# Nanobody changes against a bacterial nucleotidyltransferase domain

The starting design is a nanobody modelled against a bacterial polymerase beta nucleotidyltransferase domain-containing protein. All structures and outcomes here are predicted, not measured.

Target: MTSTIPTQAPQRFGLPEAAIGAIQLVMAAHPEVERAILYGSRAIGRQRPASDIDLTLIGAAITPGTMARIEAELDDLLLPWMIDLSRLADLSHPPLREHIERVGVVLYGREPSPAGTP

Starting design: QVQLQESGGGLVQAGGSLRLSCAASGRTSDIYVFGWFRQAPGTEREFVAAIDWEDGSSYYADSVKGRFTISIDKAKNTVYLQMNSLKPEDTAVYYCAALEFIIRGYHSLYWGQGTQVTVSS

This is the structural model for those sequences.
């Protein structure tokens, strides 16, 4: 039982902070993922309680195997929202790419690995 | 820089219980999520549980839900994983992880060194 009384703590994108954190940890555990971008209704503040979580991933090293593992891990969280997961490089629909560029929010970003310590 | 140190691993019979600890030290003020991952030989590292440092709410992988509990002791700067009803498939090295928010919207992930949990049948 995660809660016995409904929690109305402040929610980014209409999501509990712990849910955001769990998603971020899953992304962080996959070094191929450079960024995870939230878009769609939750990014623009027009979500309904049951709205999907629309995420697209950036990373040159992301493979279909990487995507499958991340999807399985996200499904295993048993979140009450569907996560619509894609790789940005695979999205070819111009209006969708424009939407993501315009309203996308970096939900997770891996610190770049400069020459030297981070 | 953040250092994470796990402890509490060991050998336990199936059906038994074990509590892992993860002590955080260093510059921990911007750590806002802690989690546990595990890795069995020949497998990918997998998510186990996460907890929000501020409000204590938590999420679990389906395979451990109802058996494992993640918790925090803010006074000791420590995160725990209580593991009950252990099964042989829980055998793994368990890693503590912490997520730091840093400047310009980037995040850094810190790992502990791992602690071995072995569940005998």
């Amino acid at each position: 039982m995660t809660s016995t009384i409904p929690t109305q703590a402040p929610q980014r994108f209409g999501l509990p902070e712990a849910a955001i954190g769990a998603i971020q940890l899953v992304m962080a555990a996959h070094p191929e993922v450079e960024r995870a971008i939230l878009y769609g209704s939750r990014a623009i503040g027009r979500q309904r309680p049951a709205s999907d979580i629309d995420l697209t991933l950036i990373g040159a090293a992301i493979t279909p195997g990487t995507m499958a593992r991340i999807e399985a891990e996200l499904d295993d969280l048993l979140l009450p929202w569907m996560i619509d997961l894609s790789r940005l490089a695979d999205l070819s629909h111009p209006p969708l790419r424009e939407h993501i560029e315009r309203v996308g929010v970096v939900l997770y970003g891996r610190e770049p690995s400069p020459a030297g310590t981070p | 820089q953040v250092q994470l140190q796990e402890s509490g691993g060991g050998l336990v019979q199936a059906g038994g219980s074990l509590r892992l600890s993860c002590a955080a030290s260093g510059r921990t003020s911007d750590i806002y999520v802690f989690g546990w991952f595990r890795q069995a030989p020949g497998t990918e590292r997998e998510f186990v549980a996460a907890i929000d440092w501020e409000d204590g709410s938590s999420y679990y992988a389906d395979s451990v839900k109802g058996r494992f509990t993640i918790s925090i002791d803010k006074a000791k700067n420590t995160v725990y994983l209580q593991m009950n009803s252990l099964k042989p498939e829980d055998t793994a090295v368990y890693y503590c992880a912490a997520l730091e928010f840093i400047i310009r919207g980037y995040h850094s992930l810190y790992w502990g060194q791992g602690t071995q949990v072995t569940v005998s049948s």

Numbering is sequential along each chain, with no antibody scheme. The binder's CDR1, CDR2 and framework cover the target helix spanning E17 to A29, while CDR3 reaches the target's Y108 to P112. Each design is compared with the incumbent, the best so far.

## D52R

Problem: Could you say whether D52R in CDR2 is favourable for predicted binding?

Solution: No, unfavourable. D52 touches target A18 and sits near the like-charged E17. Arginine looks complementary, yet no reliable pose emerges, perhaps because it is too long.

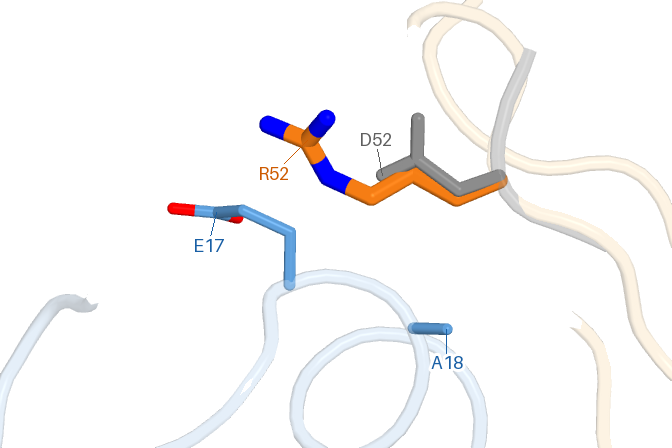
D52R overlaid on the earlier pose near target E17 and A18, with the old side chain gray, the new orange and target residues blue. Throughout, dashed lines are the polar contacts of just the one model drawn; a bond that most other predictions lack is treated as absent in the text.

## H107T

Problem: Is the predicted effect of H107T in CDR3 enhancing, neutral or detrimental?

Solution: Detrimental. H107 rests against target Y108 and forms backbone hydrogen bonds with G109 and E111. Threonine leaves the pose uncertain, suggesting that the ring helps seat this backbone.

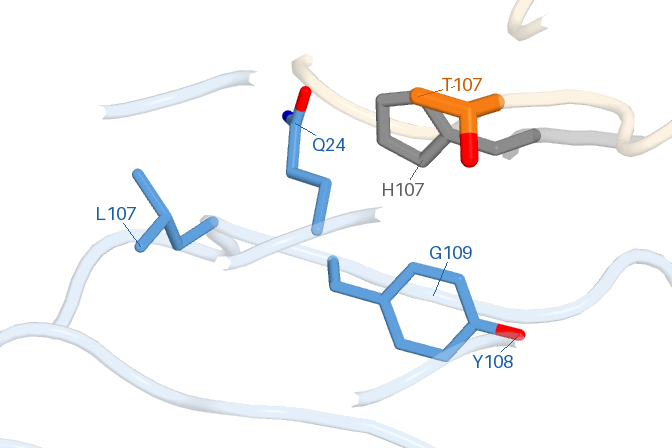
H107T beside target Q24, Y108 and G109.

## Y59P

Problem: Does Y59P in CDR2 improve predicted affinity?

Solution: No, it drops. Y59 covers target A18, A19 and L79. Proline gives no dependable pose, possibly because it distorts the binder's strand.

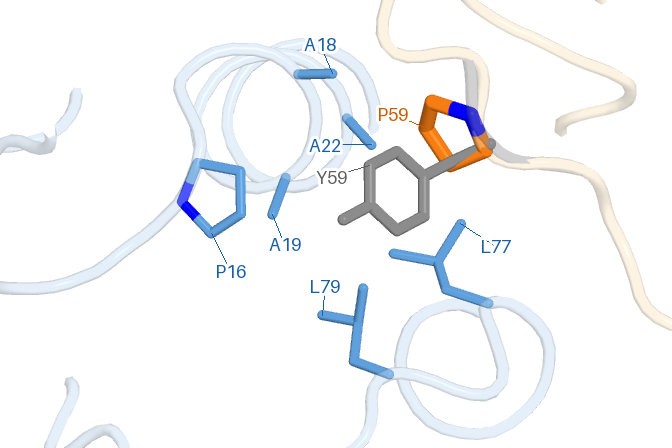
Y59P overlaid on the earlier pose near target A18, A19 and L79.

## Y106R

Problem: Is Y106R in CDR3 predicted to be favourable?

Solution: No, unfavourable. Y106 lies against target G109, E111 and P112. Arginine could pair with E111, but the pose becomes doubtful, so the flat ring probably matters more.

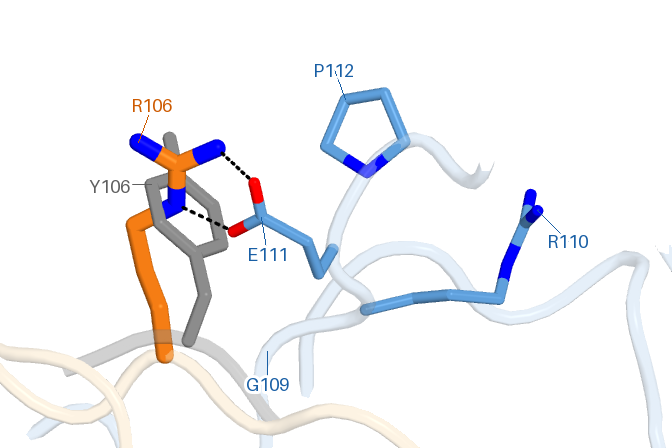
Y106R beside target G109, E111 and P112.

## L99T

Problem: How would you classify the modelled effect of L99T in CDR3?

Solution: Detrimental. L99 nestles against target Q24 and L25. Shorter, more polar threonine likely covers them poorly, and the binder is not placed reliably.

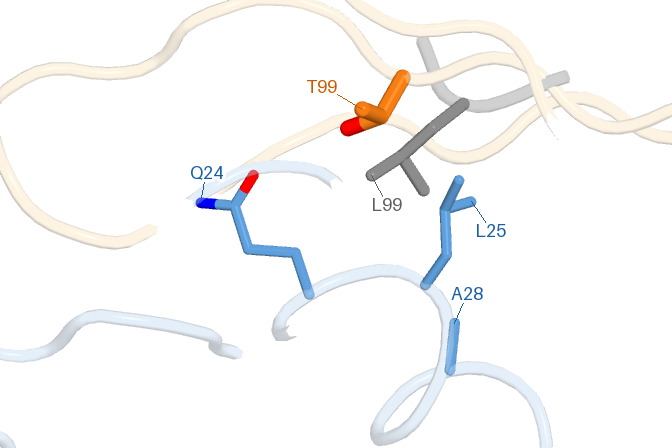
L99T beside target Q24, L25 and A28.

## Y59A+H107Y

Problem: Does Y59A+H107Y improve predicted affinity?

Solution: Yes, greatly, and this becomes the incumbent. A59 keeps only the contact with target A18. Y107 retains target Y108 and the G109 backbone bond, loses the bonds to E111 and the extra one to G109, and now touches and hydrogen-bonds to Q24, which binder Y32 releases. Binder F47 gains target A22 and L25, and D52 shifts from A18 to E17. Tyrosine plausibly bridges helix and strand, but neither change is tested alone.

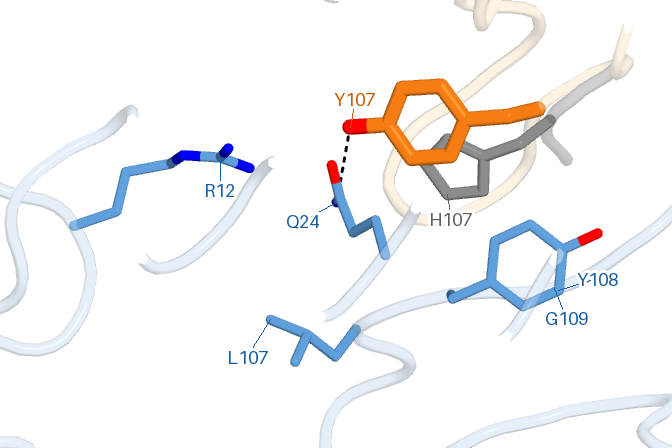
H107Y beside target Q24, Y108 and G109.

## L99M

Problem: Is L99M favourable for predicted binding?

Solution: No, strongly unfavourable. Methionine is hydrophobic too, yet yields no trustworthy pose. With threonine also losing, target Q24 and L25 seem to prefer leucine's particular shape.

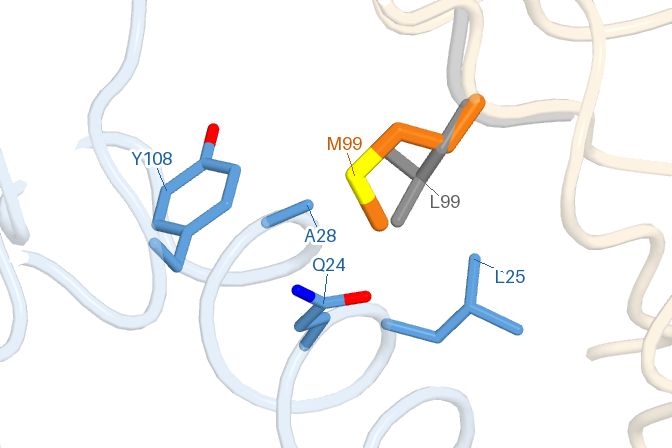
L99M overlaid on the earlier pose near target Q24, L25 and A28.

## Y106W

Problem: Is Y106W predicted to be enhancing, neutral or detrimental?

Solution: Severely detrimental. In the incumbent, Y106 fits against target R35, V106 and G109. Tryptophan leaves the pose unresolved, so a larger ring may not fit.

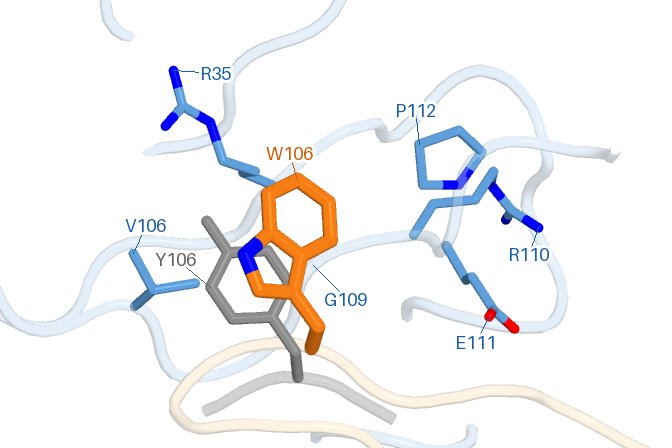
Y106W beside target R35, V106 and G109.

## G105W

Problem: Does G105W in CDR3 raise modelled affinity?

Solution: No, it drops. Tryptophan keeps glycine's backbone bond to target G109 and adds contacts with R35, V106 and G109. Binder Y32 regains Q24 and Y106 reaches E111, but F47 loses L25. Binder D62 loses its side-on contact and charge clash with target D76, which binder E46 now approaches. The added bulk may shift the whole binder unhelpfully.

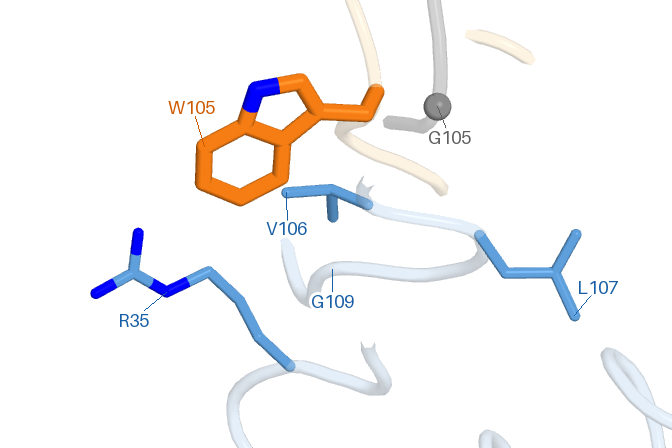
G105W beside target R35, V106 and G109.

## F34I

Problem: Is F34I in CDR1 expected to favour binding?

Solution: No, it is very unfavourable. F34 only grazes target L25, yet isoleucine gives no reliable pose. Contacts do not explain this, though the ring may support the binder's own fold.

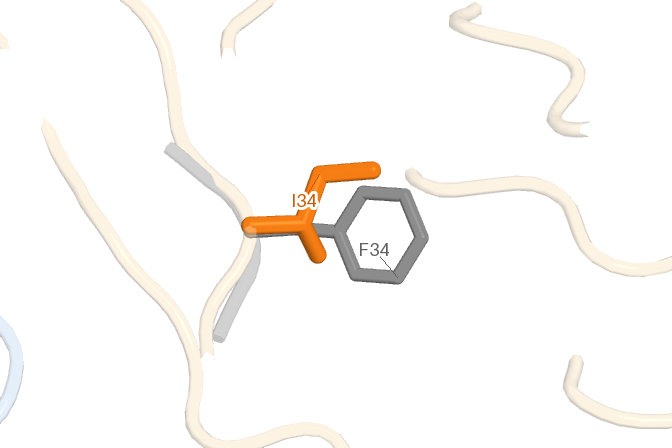
F34I overlaid on the earlier pose, with no target residue close enough to draw.

## E54S+Y107H

Problem: How would you classify the predicted effect of E54S+Y107H?

Solution: Strongly detrimental. Neither residue at CDR2 position 54 touches the target consistently. H107 keeps target Y108 and bonds to the G109 and E111 backbone but loses Q24, while binder Y106 loses target V106. Losing Q24 is a plausible cause, although E54S may contribute.

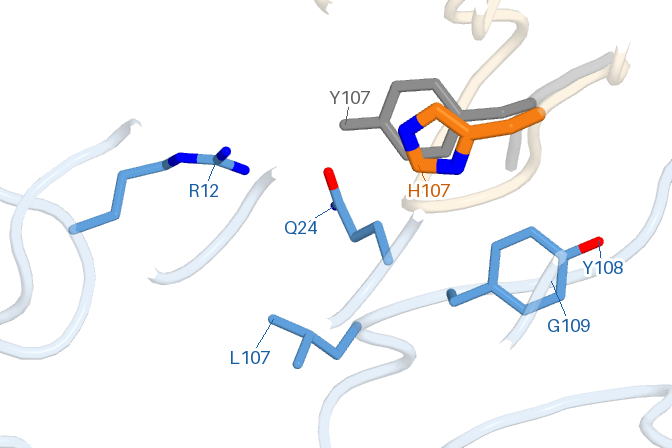
Y107H beside target Q24, Y108 and G109.

## S57Y+Y107W

Problem: Does S57Y+Y107W improve predicted affinity?

Solution: No, it falls sharply, and the pose is uncertain. In CDR2, S57 hydrogen-bonds to the backbone of target A18, while Y107 bonds to Q24. Either larger replacement could crowd its site and break that bond.

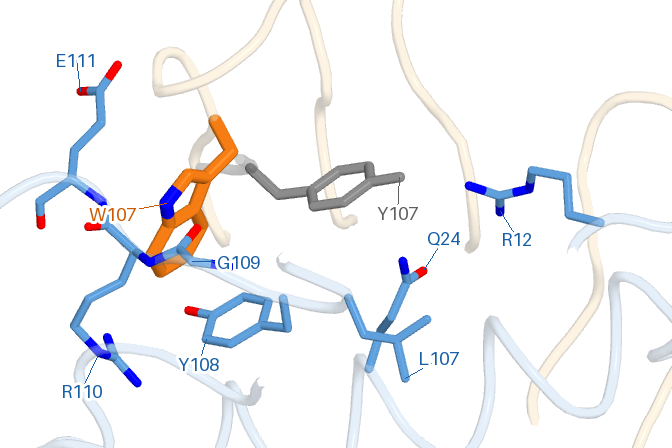
Y107W overlaid on the earlier pose near target Q24, Y108 and G109.

## A50G

Problem: Is A50G in CDR2 favourable in the model?

Solution: No, markedly unfavourable, with no dependable pose. The methyl of A50 meets target A22. Removing it probably leaves a gap and loosens the binder's strand.

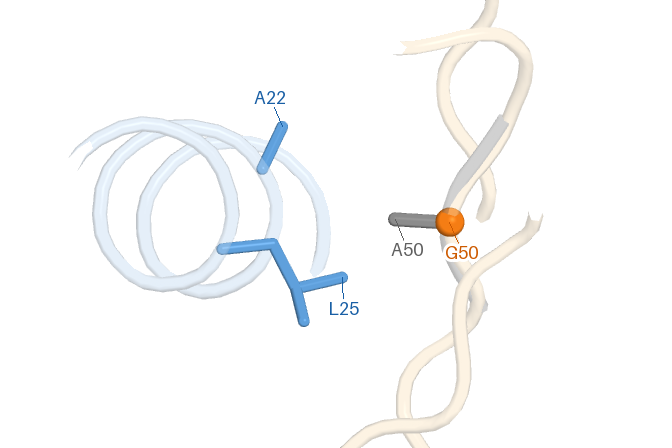
A50G overlaid on the earlier pose near target A22 and L25.

## Y106G

Problem: Is the computed effect of Y106G enhancing, neutral or detrimental?

Solution: Highly detrimental. Glycine removes the ring lying against target R35, V106 and G109, and no firm placement emerges. With arginine and tryptophan also losing, the site appears to suit tyrosine specifically.

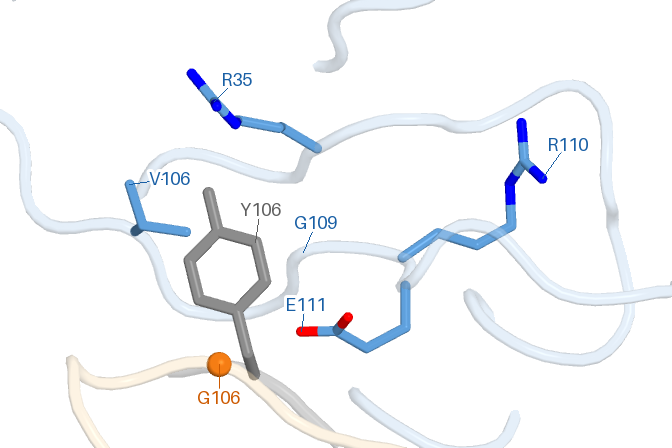
Y106G beside target R35, V106 and G109.

## S108R

Problem: Does S108R in CDR3 improve predicted affinity?

Solution: Yes, greatly, and it joins the incumbent. S108 hardly reaches target E111, whereas arginine lies against it and forms a salt bridge. Length and opposite charge likely both help.

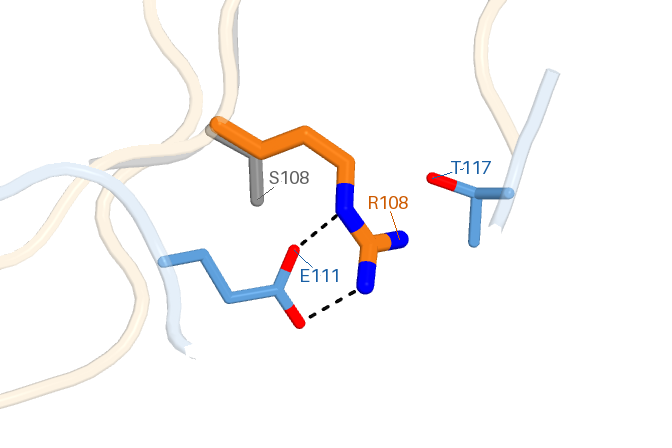
S108R beside target E111 and T117.

## Y32K

Problem: Is Y32K in CDR1 favourable for predicted binding?

Solution: Yes, favourable, and it is carried forward. Neither the incumbent's tyrosine nor the new lysine touches the target steadily, so contacts do not explain the gain.

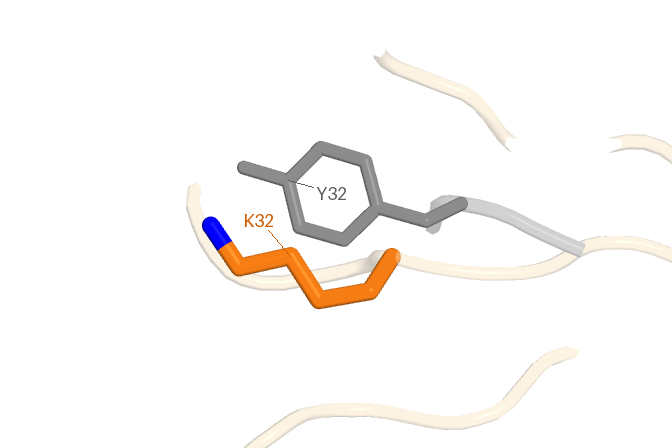
Y32K, with no target residue close enough to draw.

## S57P

Problem: How would you classify the modelled effect of S57P?

Solution: Detrimental. Proline touches target A18 but cannot donate serine's hydrogen bond to its backbone, which probably loosens CDR2. Binder D55 loses target E17, A59 loses A18, and D62 nears the like-charged D76.

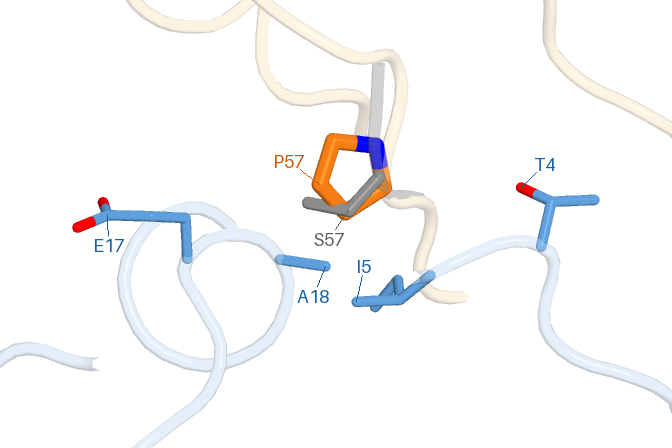
S57P beside target E17 and A18.

## D55T+Y106R

Problem: Does D55T+Y106R improve predicted affinity?

Solution: No, it drops steeply, leaving no trustworthy pose. In CDR2, D55 touches target E17, while Y106 lies against R35, V106, G109 and R110. Arginine may be repelled by those target arginines, and it already loses on its own in the starting design, but the share of D55T is unknown.

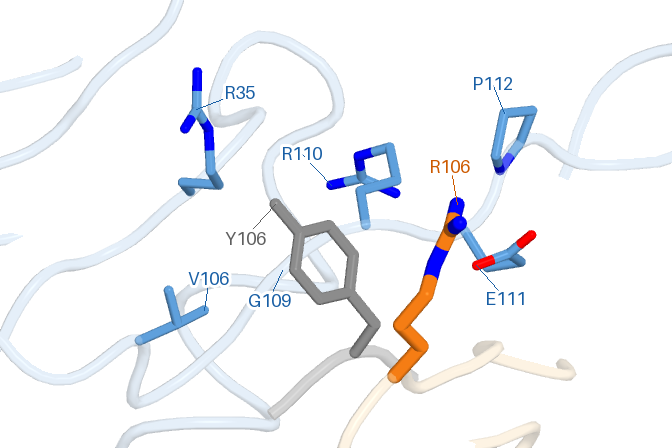
Y106R overlaid on the earlier pose near target R35, V106 and R110.

## The best design

The best design carries Y32K+Y59A+H107Y+S108R. It has a confidently modelled interface and is predicted to bind far better than the start.

Final design: QVQLQESGGGLVQAGGSLRLSCAASGRTSDIKVFGWFRQAPGTEREFVAAIDWEDGSSAYADSVKGRFTISIDKAKNTVYLQMNSLKPEDTAVYYCAALEFIIRGYYRLYWGQGTQVTVSS

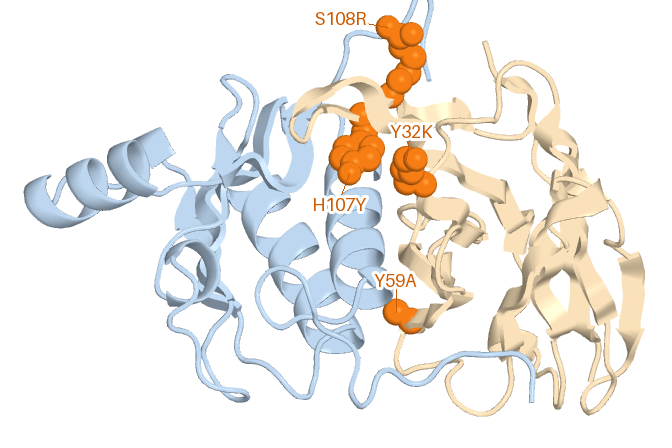
The final complex, with the target pale blue, the binder pale orange and side chains that differ from the start as orange spheres.

## What the target wants

Along the target helix, the predictions favor closely fitted hydrophobic side chains: binder L99 against Q24 and L25, and A50 against A22. Binder V33, F37, F47, L109 and W111 complete this surface, though they go untested. Serine at binder position 57 suits the target's A18 backbone, and F34 is worth keeping despite its marginal contact.

Along the target's strand, they favor glycine at binder position 105 and tyrosines at 106 and 107, the first against R35 and V106, the second spanning Q24 and Y108. At binder position 108 they favor arginine beside target E111, although the final model shows close contact there without the salt bridge. Alanine at 59 and lysine at 32 are also retained, for less clear reasons.

The predictions argue against proline at binder positions 57 and 59, added bulk at 105, and resizing 50, 99 or 106. They also caution against choosing by charge alone, since arginine helps at 108 but hurts at 52 and 106, despite nearby target glutamates.